Mutating a minibinder against a TtsA-like glycoside hydrolase

A tryptophan, flanked by tyrosines and an isoleucine, marks the site on our target, a TtsA-like glycoside hydrolase family 108 domain-containing protein from Pseudomonadota. Facing it is a helical minibinder of 88 residues. All structures and binding effects here are model predictions, and experiments might disagree.

Target sequence: MSKIFKTALQRVLKHEGGYVNDPRDTGGETNFGITKTTARSYGYTGSMKDIPMDVVERIYKAMFWDAMSCDNFHFAVGFQLFDAAVNHGLLNARRILQRAVSVKDDGVIGPVSLAAIRAQPIFSLINLFNSERIAFYTRIPNFNIYGKGWMNRMSENLRYVAEDMA

Starting binder: MEEARRILERIVRGLPDEVLESQEKHAEKVLKDGPTEEEFENLLASLRLVSKHASEEDFEVLSATKDYSAFFEVFLEVVREERERRAQ

Here is the predicted structure of the unmutated complex.
């Protein structure tokens, strides 16, 4: 597992809660932000409470990092895509990226989307992406309750852009 | 809709009272105004951000919904049932 991915995962995992088990819901066990259902779908059949970190790494890499092709971008861009995918899901993260480059936001990153993405200087792409992501947060219900936390995450991500671009 | 209801019950059980109150008011307004695809997508995005007990597969099931009014009616019922349960 690459050091670059492990850095990205550490940033994301600090936002995720620990082990949770709701006794009212037989499928409700969660650890490191991974549900039992998700872990089973990736082949892990062991205890959720004791889920090994290497399993957590494999799941996050397969489910989000690789699914967003984050290795194909400069790390400053790749991390922002990864964080958005974890937080908003793959479809929304792809649509946010498409909006950032002013193409049809159908959630399918094809040749037209890729060309538009590649045409953007990295600094512009990151700022446009995070601008669209902030706008996305403001449209969803419960912003009045959770918005401070969501904006604190975006504030931290902007600091990461500075680190990753240095 | 039966599977969707079970997923929504699981999500709602994990939400704070303040969020449940907010979501009840929002769902009531959306139903009054006539649910749109945009409002449906915004609700799912909200649930994804606040849920601790739903998987990506669960959201795929929810996303397959075609009858937005029925979906919001079920969601409102689930929220109200959970709020009533907590008040006991």
């Amino acid at each position: 597992m690459s050091k670059i991915f492990k850095t990205a995962l550490q940033r994301v995992l600090k936002h995720e809660g620990g082990y949770v088990n709701d006794p009212r819901d037989t499928g409700g066990e969660t650890n490191f932000g991974i549900t039992k259902t998700t872990a089973r779908s990736y082949g892990y059949t062991g205890s959720m409470k004791d889920i090994p970190m290497d399993v957590v790494e494999r799941i996050y890499k397969a489910m989000f990092w690789d699914a967003m092709s984050c290795d194909n971008f400069h790390f400053a861009v790749g991390f922002q895509l990864f964080d958005a995918a974890v937080n908003h899901g793959l479809l929304n993260a792809r649509r946010i990226l498409q909006r950032a480059v002013s193409v049809k936001d159908d959630g399918v990153i094809g040749p037209v989307s890729l060309a538009a993405i590649r045409a953007q200087p990295i600094f512009s792409l990151i700022n446009l992406f995070n601008s669209e992501r902030i706008a996305f947060y403001t449209r969803i219900p419960n912003f009045n309750i959770y918005g401070k936390g969501w904006m604190n995450r975006m504030s931290e991500n902007l600091r990461y852009v500075a680190e990753d671009m240095a | 809709m039966e599977e969707a209801r079970r997923i929504l019950e699981r999500i709602v059980r994990g939400l704070p009272d303040e969020v449940l109150e907010s979501q009840e008011k929002h769902a009531e307004k959306v139903l009054k105004d006539g649910p749109t695809e945009e409002e449906f997508e915004n609700l799912l995005a909200s649930l994804r951000l606040v849920s601790k007990h739903a998987s990506e597969e669960d959201f795929e099931v929810l996303s397959a919904t075609k009858d937005y009014s029925a979906f919001f009616e079920v969601f409102l019922e689930v929220v109200r049932e959970e709020r009533e349960r907590r008040a006991q």

Binder helix 3 lies across the site, with L49 against that tryptophan, W150. Helix 2 follows the target from P141 to Y146, while helices 1 and 5 reach target R24 and D25. Mutations always refer to the binder.

For the E18Q/L49A mutant, predicted binding deteriorates. In helix 2, glutamine touches target I145 just as glutamate does. L49, however, spans target N87, Y137, I140 and W150, whereas alanine reaches only W150. I suspect an underfilled pocket, though the two mutations come together. The starting design stays.

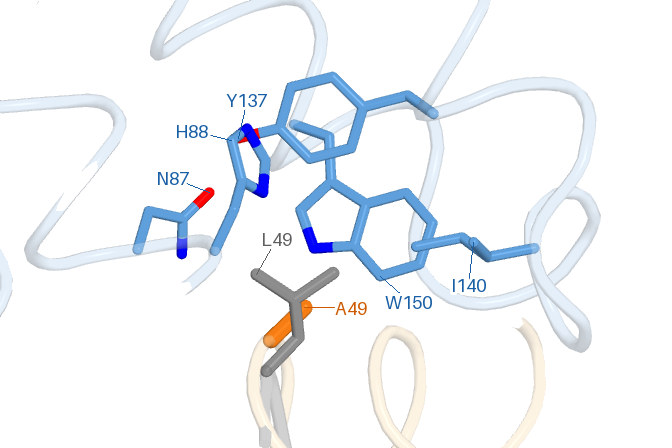
L49A beside target N87, Y137, I140 and W150, with the old side chain gray, the new one orange and target residues blue. Each close-up shows one of several predicted models, with close polar atoms joined by dashes; only those that persist from model to model count as bonds in the text.

Put simply, E82R is predicted to leave the binder sticking much as before. This helix 5 mutation turns a salt bridge with target R24 into a meeting of positive charges, so that bridge seems to contribute little. It is not kept.

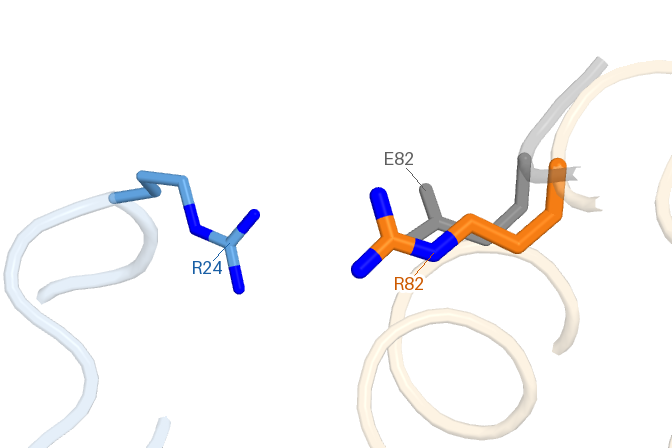
E82R beside target R24.

The predicted effect of R48L/V50Y, judged against the starting design, is a reduction in binding. In helix 3, R48 hydrogen-bonds to the backbone of target H88; leucine cannot, and rests on target L91 instead. Tyrosine keeps valine's contact with target Y146 and adds P141, N142 and W150, but the binder shifts and its S46 loses a hydrogen bond to the P141 backbone. Either the extra bulk or the missing arginine could be responsible, and both mutations are dropped.

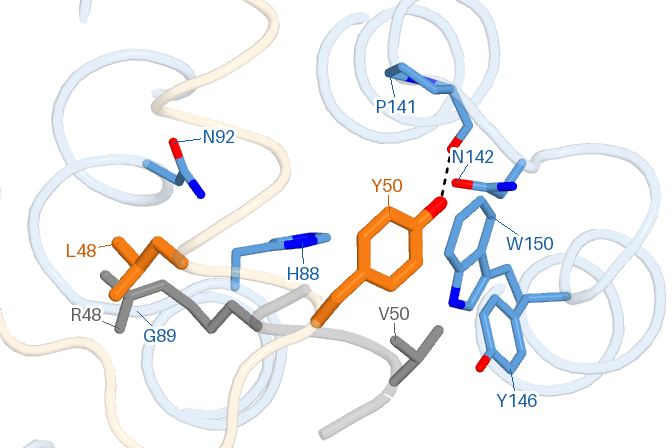
R48L/V50Y with target H88, P141, N142, Y146 and W150.

For the R13E/E82T mutant, modelled binding is essentially unchanged. Target R24 loses both its backbone hydrogen bond from R13 in binder helix 1 and its salt bridge with binder E82. Again this edge looks dispensable, and the starting design stays.

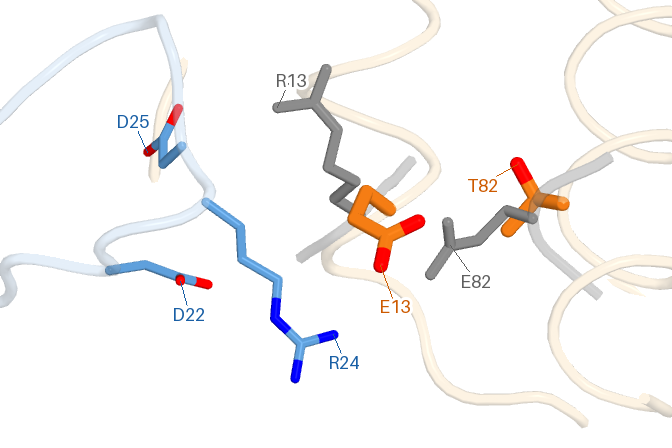
R13E/E82T near target D22, R24 and D25.

N42Y makes the binder stick more tightly in the prediction. The helix 3 asparagine only grazes target R139, I140 and P141, while tyrosine lies against F136 and R139 and hydrogen-bonds to the latter. The ring presumably covers surface that asparagine cannot reach, outweighing a lost contact between binder L49 and target I140. This becomes the best design so far.

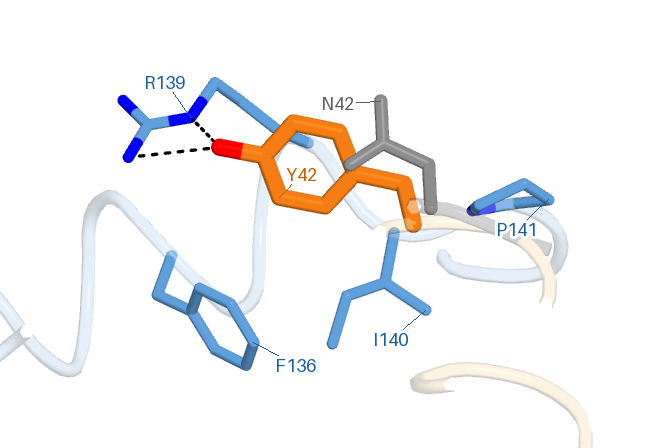
N42Y with target F136, R139, I140 and P141.

The effect of V19I/A45M, judged against the N42Y design, is a large reduction in predicted binding. Beforehand, V19 in helix 2 touches target I145 and Y146, and A45 in helix 3 touches target F136 and I140. The mutant cannot be placed reliably, so there are no new contacts to read. Crowding by either larger side chain is plausible, and neither is kept.

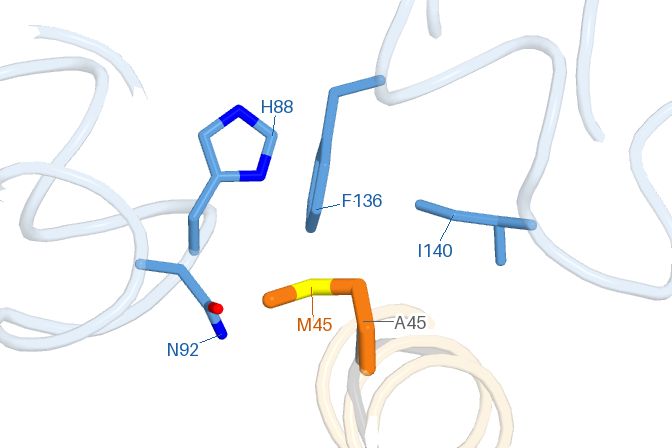
A45M with target H88, N92, F136 and I140.

For E41M/A45S, binding is expected to stay about the same. In helix 3, methionine trades a salt bridge with target R95 for packing against N92 and R95, and its backbone hydrogen-bonds to N92. Serine keeps alanine's contacts and bonds to target H88, while binder R48 loses its own bond there. The exchanges seem to cancel, and the pair is not carried forward.

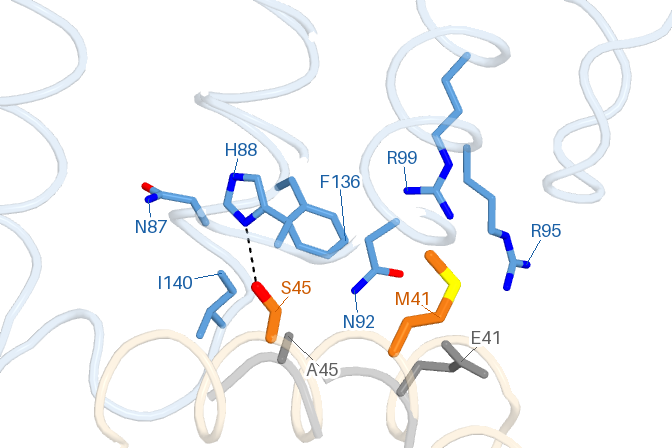
E41M/A45S with target H88, N92, R95, F136 and I140.

In short, S22N/E41D is predicted to tighten the binder's hold. In helix 2, serine hydrogen-bonds to target N142, while asparagine bonds to both N142 and N144 and touches I145. Binder Q23 also gains a bond to N142, and D41 preserves the salt bridge with target R95. An amide, both donor and acceptor, should suit this polar stretch, although the gain belongs to the pair. Both join N42Y in the best design so far.

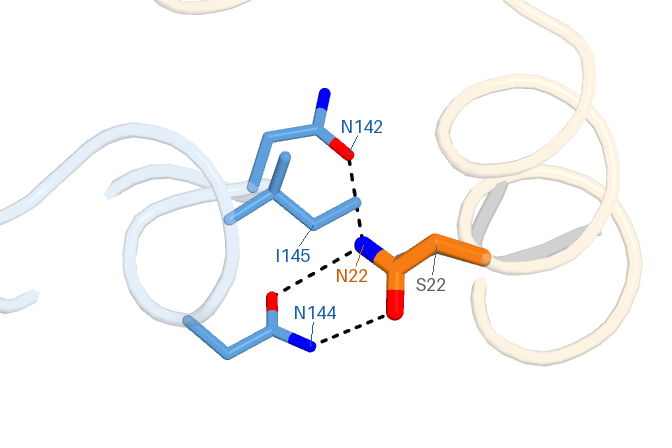
S22N with target N142, N144 and I145.

Against that new design, the computed effect of N22H is weaker binding. Histidine keeps the hydrogen bonds to target N142 and N144, still touches I145, and adds packing against P141 and N142. The contacts do not explain the loss. Asparagine stays.

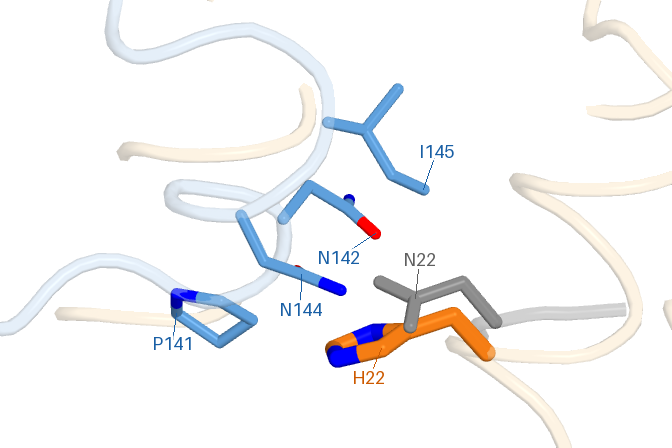
N22H with target P141, N142, N144 and I145.

For the N22S/R86N mutant, predicted binding deteriorates. Serine retains the bond to target N142 but gives up N144 and I145, while binder position 86, in helix 5, makes no lasting contact in either form. That points toward the value of N22 without quite isolating it. Neither mutation is kept.

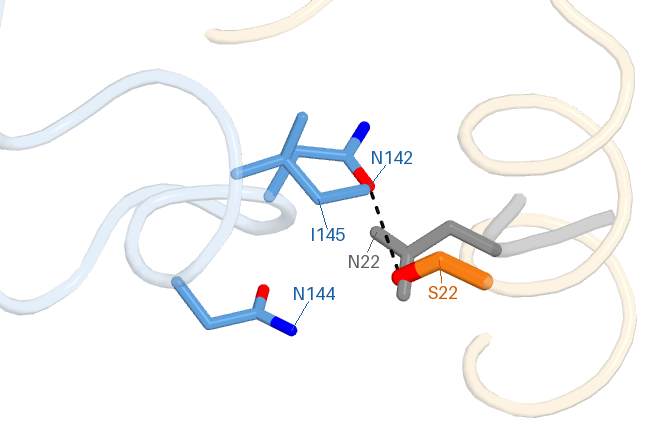
N22S with target N142, N144 and I145.

Put simply, L49Y/V50Y loosens the binder's predicted grip. Y49 keeps leucine's neighbours, adds target I140 and hydrogen-bonds to H88, while Y50 stays on target Y146 and bonds to N142. Meanwhile binder N22 loses target N144 and I145. The bulkier helix 3 may gain its contacts at the expense of helix 2, and the pair is dropped.

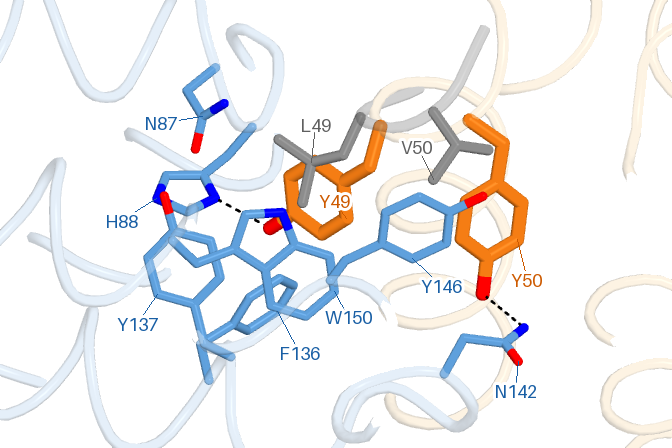
L49Y/V50Y with target H88, Y137, N142, Y146 and W150.

The effect of L49Q/K52A, judged against the best design so far, is a large drop in modelled binding. Glutamine occupies leucine's place by target Y137 and W150 and hydrogen-bonds to N87 and H88. Binder loop position 52 only brushes target T30, before and after. My inference is that the new bonds fail to repay the cost of burying an amide among aromatic rings. Both mutations are discarded.

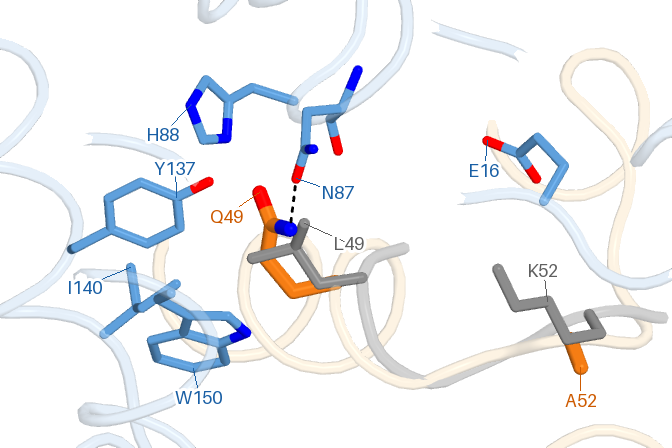
L49Q/K52A with target N87, H88, Y137 and W150.

For S46N, binding is predicted to weaken. This helix 3 serine hydrogen-bonds to the backbone of target P141. Asparagine bonds to target N142 and touches I140 and P141, but lacks that backbone bond, and binder Y42 loses contact with I140. A short hydroxyl seems to fit this target loop better, and serine stays.

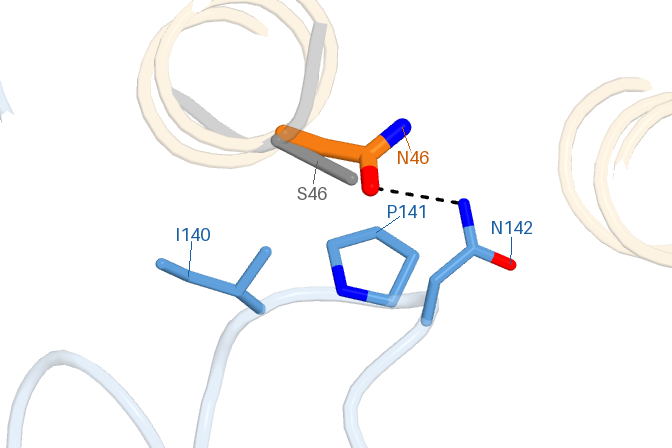
S46N with target I140, P141 and N142.

S46R/K52R/E57V makes the binder stick far less tightly in the prediction, and no dependable arrangement of the complex emerges. Beforehand, binder K52 only skims target T30, as E57 in helix 4 does target T37 and S41. A long arginine in serine's snug position is therefore my main suspect, though it is not tested alone. None of the three is kept.

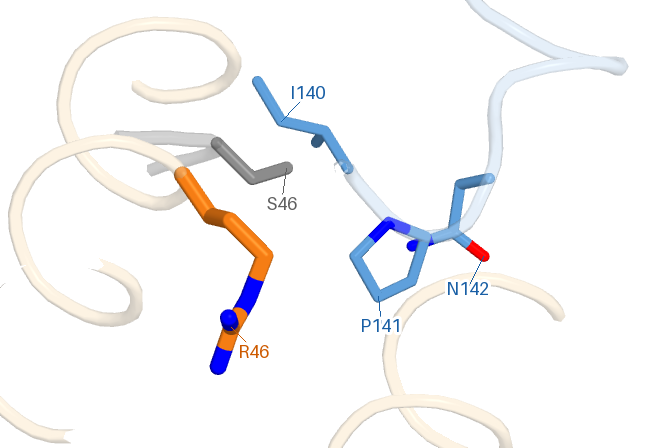
S46R with target I140, P141 and N142.

The predicted effect of Q23F/L43T/S63R, judged against the best design so far, is an improvement. In helix 2, phenylalanine gives up glutamine's hydrogen bond to target N142 and makes only glancing contact. Position 43 in helix 3 hardly meets target P141 either way. In helix 4, arginine reaches target L91, where serine has no stable partner. Binder R48 also gains bonds to the backbone of target V86 and N87, and binder L49 regains target I140, though some packing is lost elsewhere. No single mutation can take the credit, and all three are kept.

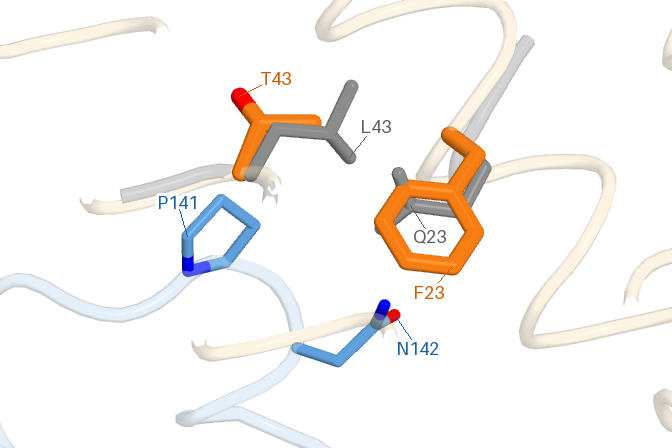
Q23F/L43T with target P141 and N142.

The best design overall is thus S22N/Q23F/E41D/N42Y/L43T/S63R, with a confidently modelled interface and far better predicted binding than the start.

Its sequence: MEEARRILERIVRGLPDEVLENFEKHAEKVLKDGPTEEEFDYTLASLRLVSKHASEEDFEVLRATKDYSAFFEVFLEVVREERERRAQ

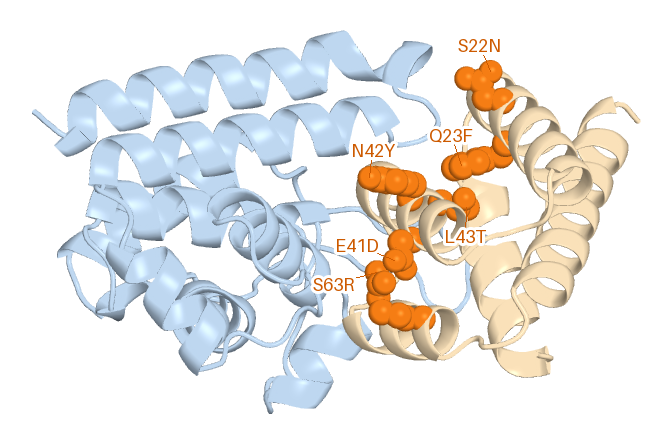
The whole final complex, with the target pale blue, the binder pale orange and side chains that differ from the start as orange spheres.

The predictions favor an interface carried by binder helix 3, with leucine at 49 against target Y137, I140 and W150, tyrosine at 42 over target F136 and R139, and serine at 46 bonded to the target's P141 backbone. In helix 2, they favor asparagine at 22, bridging target N142 and N144. Combined mutations suggest, more tentatively, keeping binder position 45 small, valine at 19 and 50, and arginine at 48 to engage the target backbone. An acid at binder position 41 pairs with target R95 but appears replaceable, and contacts with target R24 seem to matter little.

They disfavor histidine at binder position 22 and larger residues at 46 and, on the evidence of paired mutations, alanine, glutamine or tyrosine at 49 and extra bulk at 45 or 50. In these models, a good fit at the centre of the site seems to count for more than added hydrogen bonds, and the room for gains lies around its rim.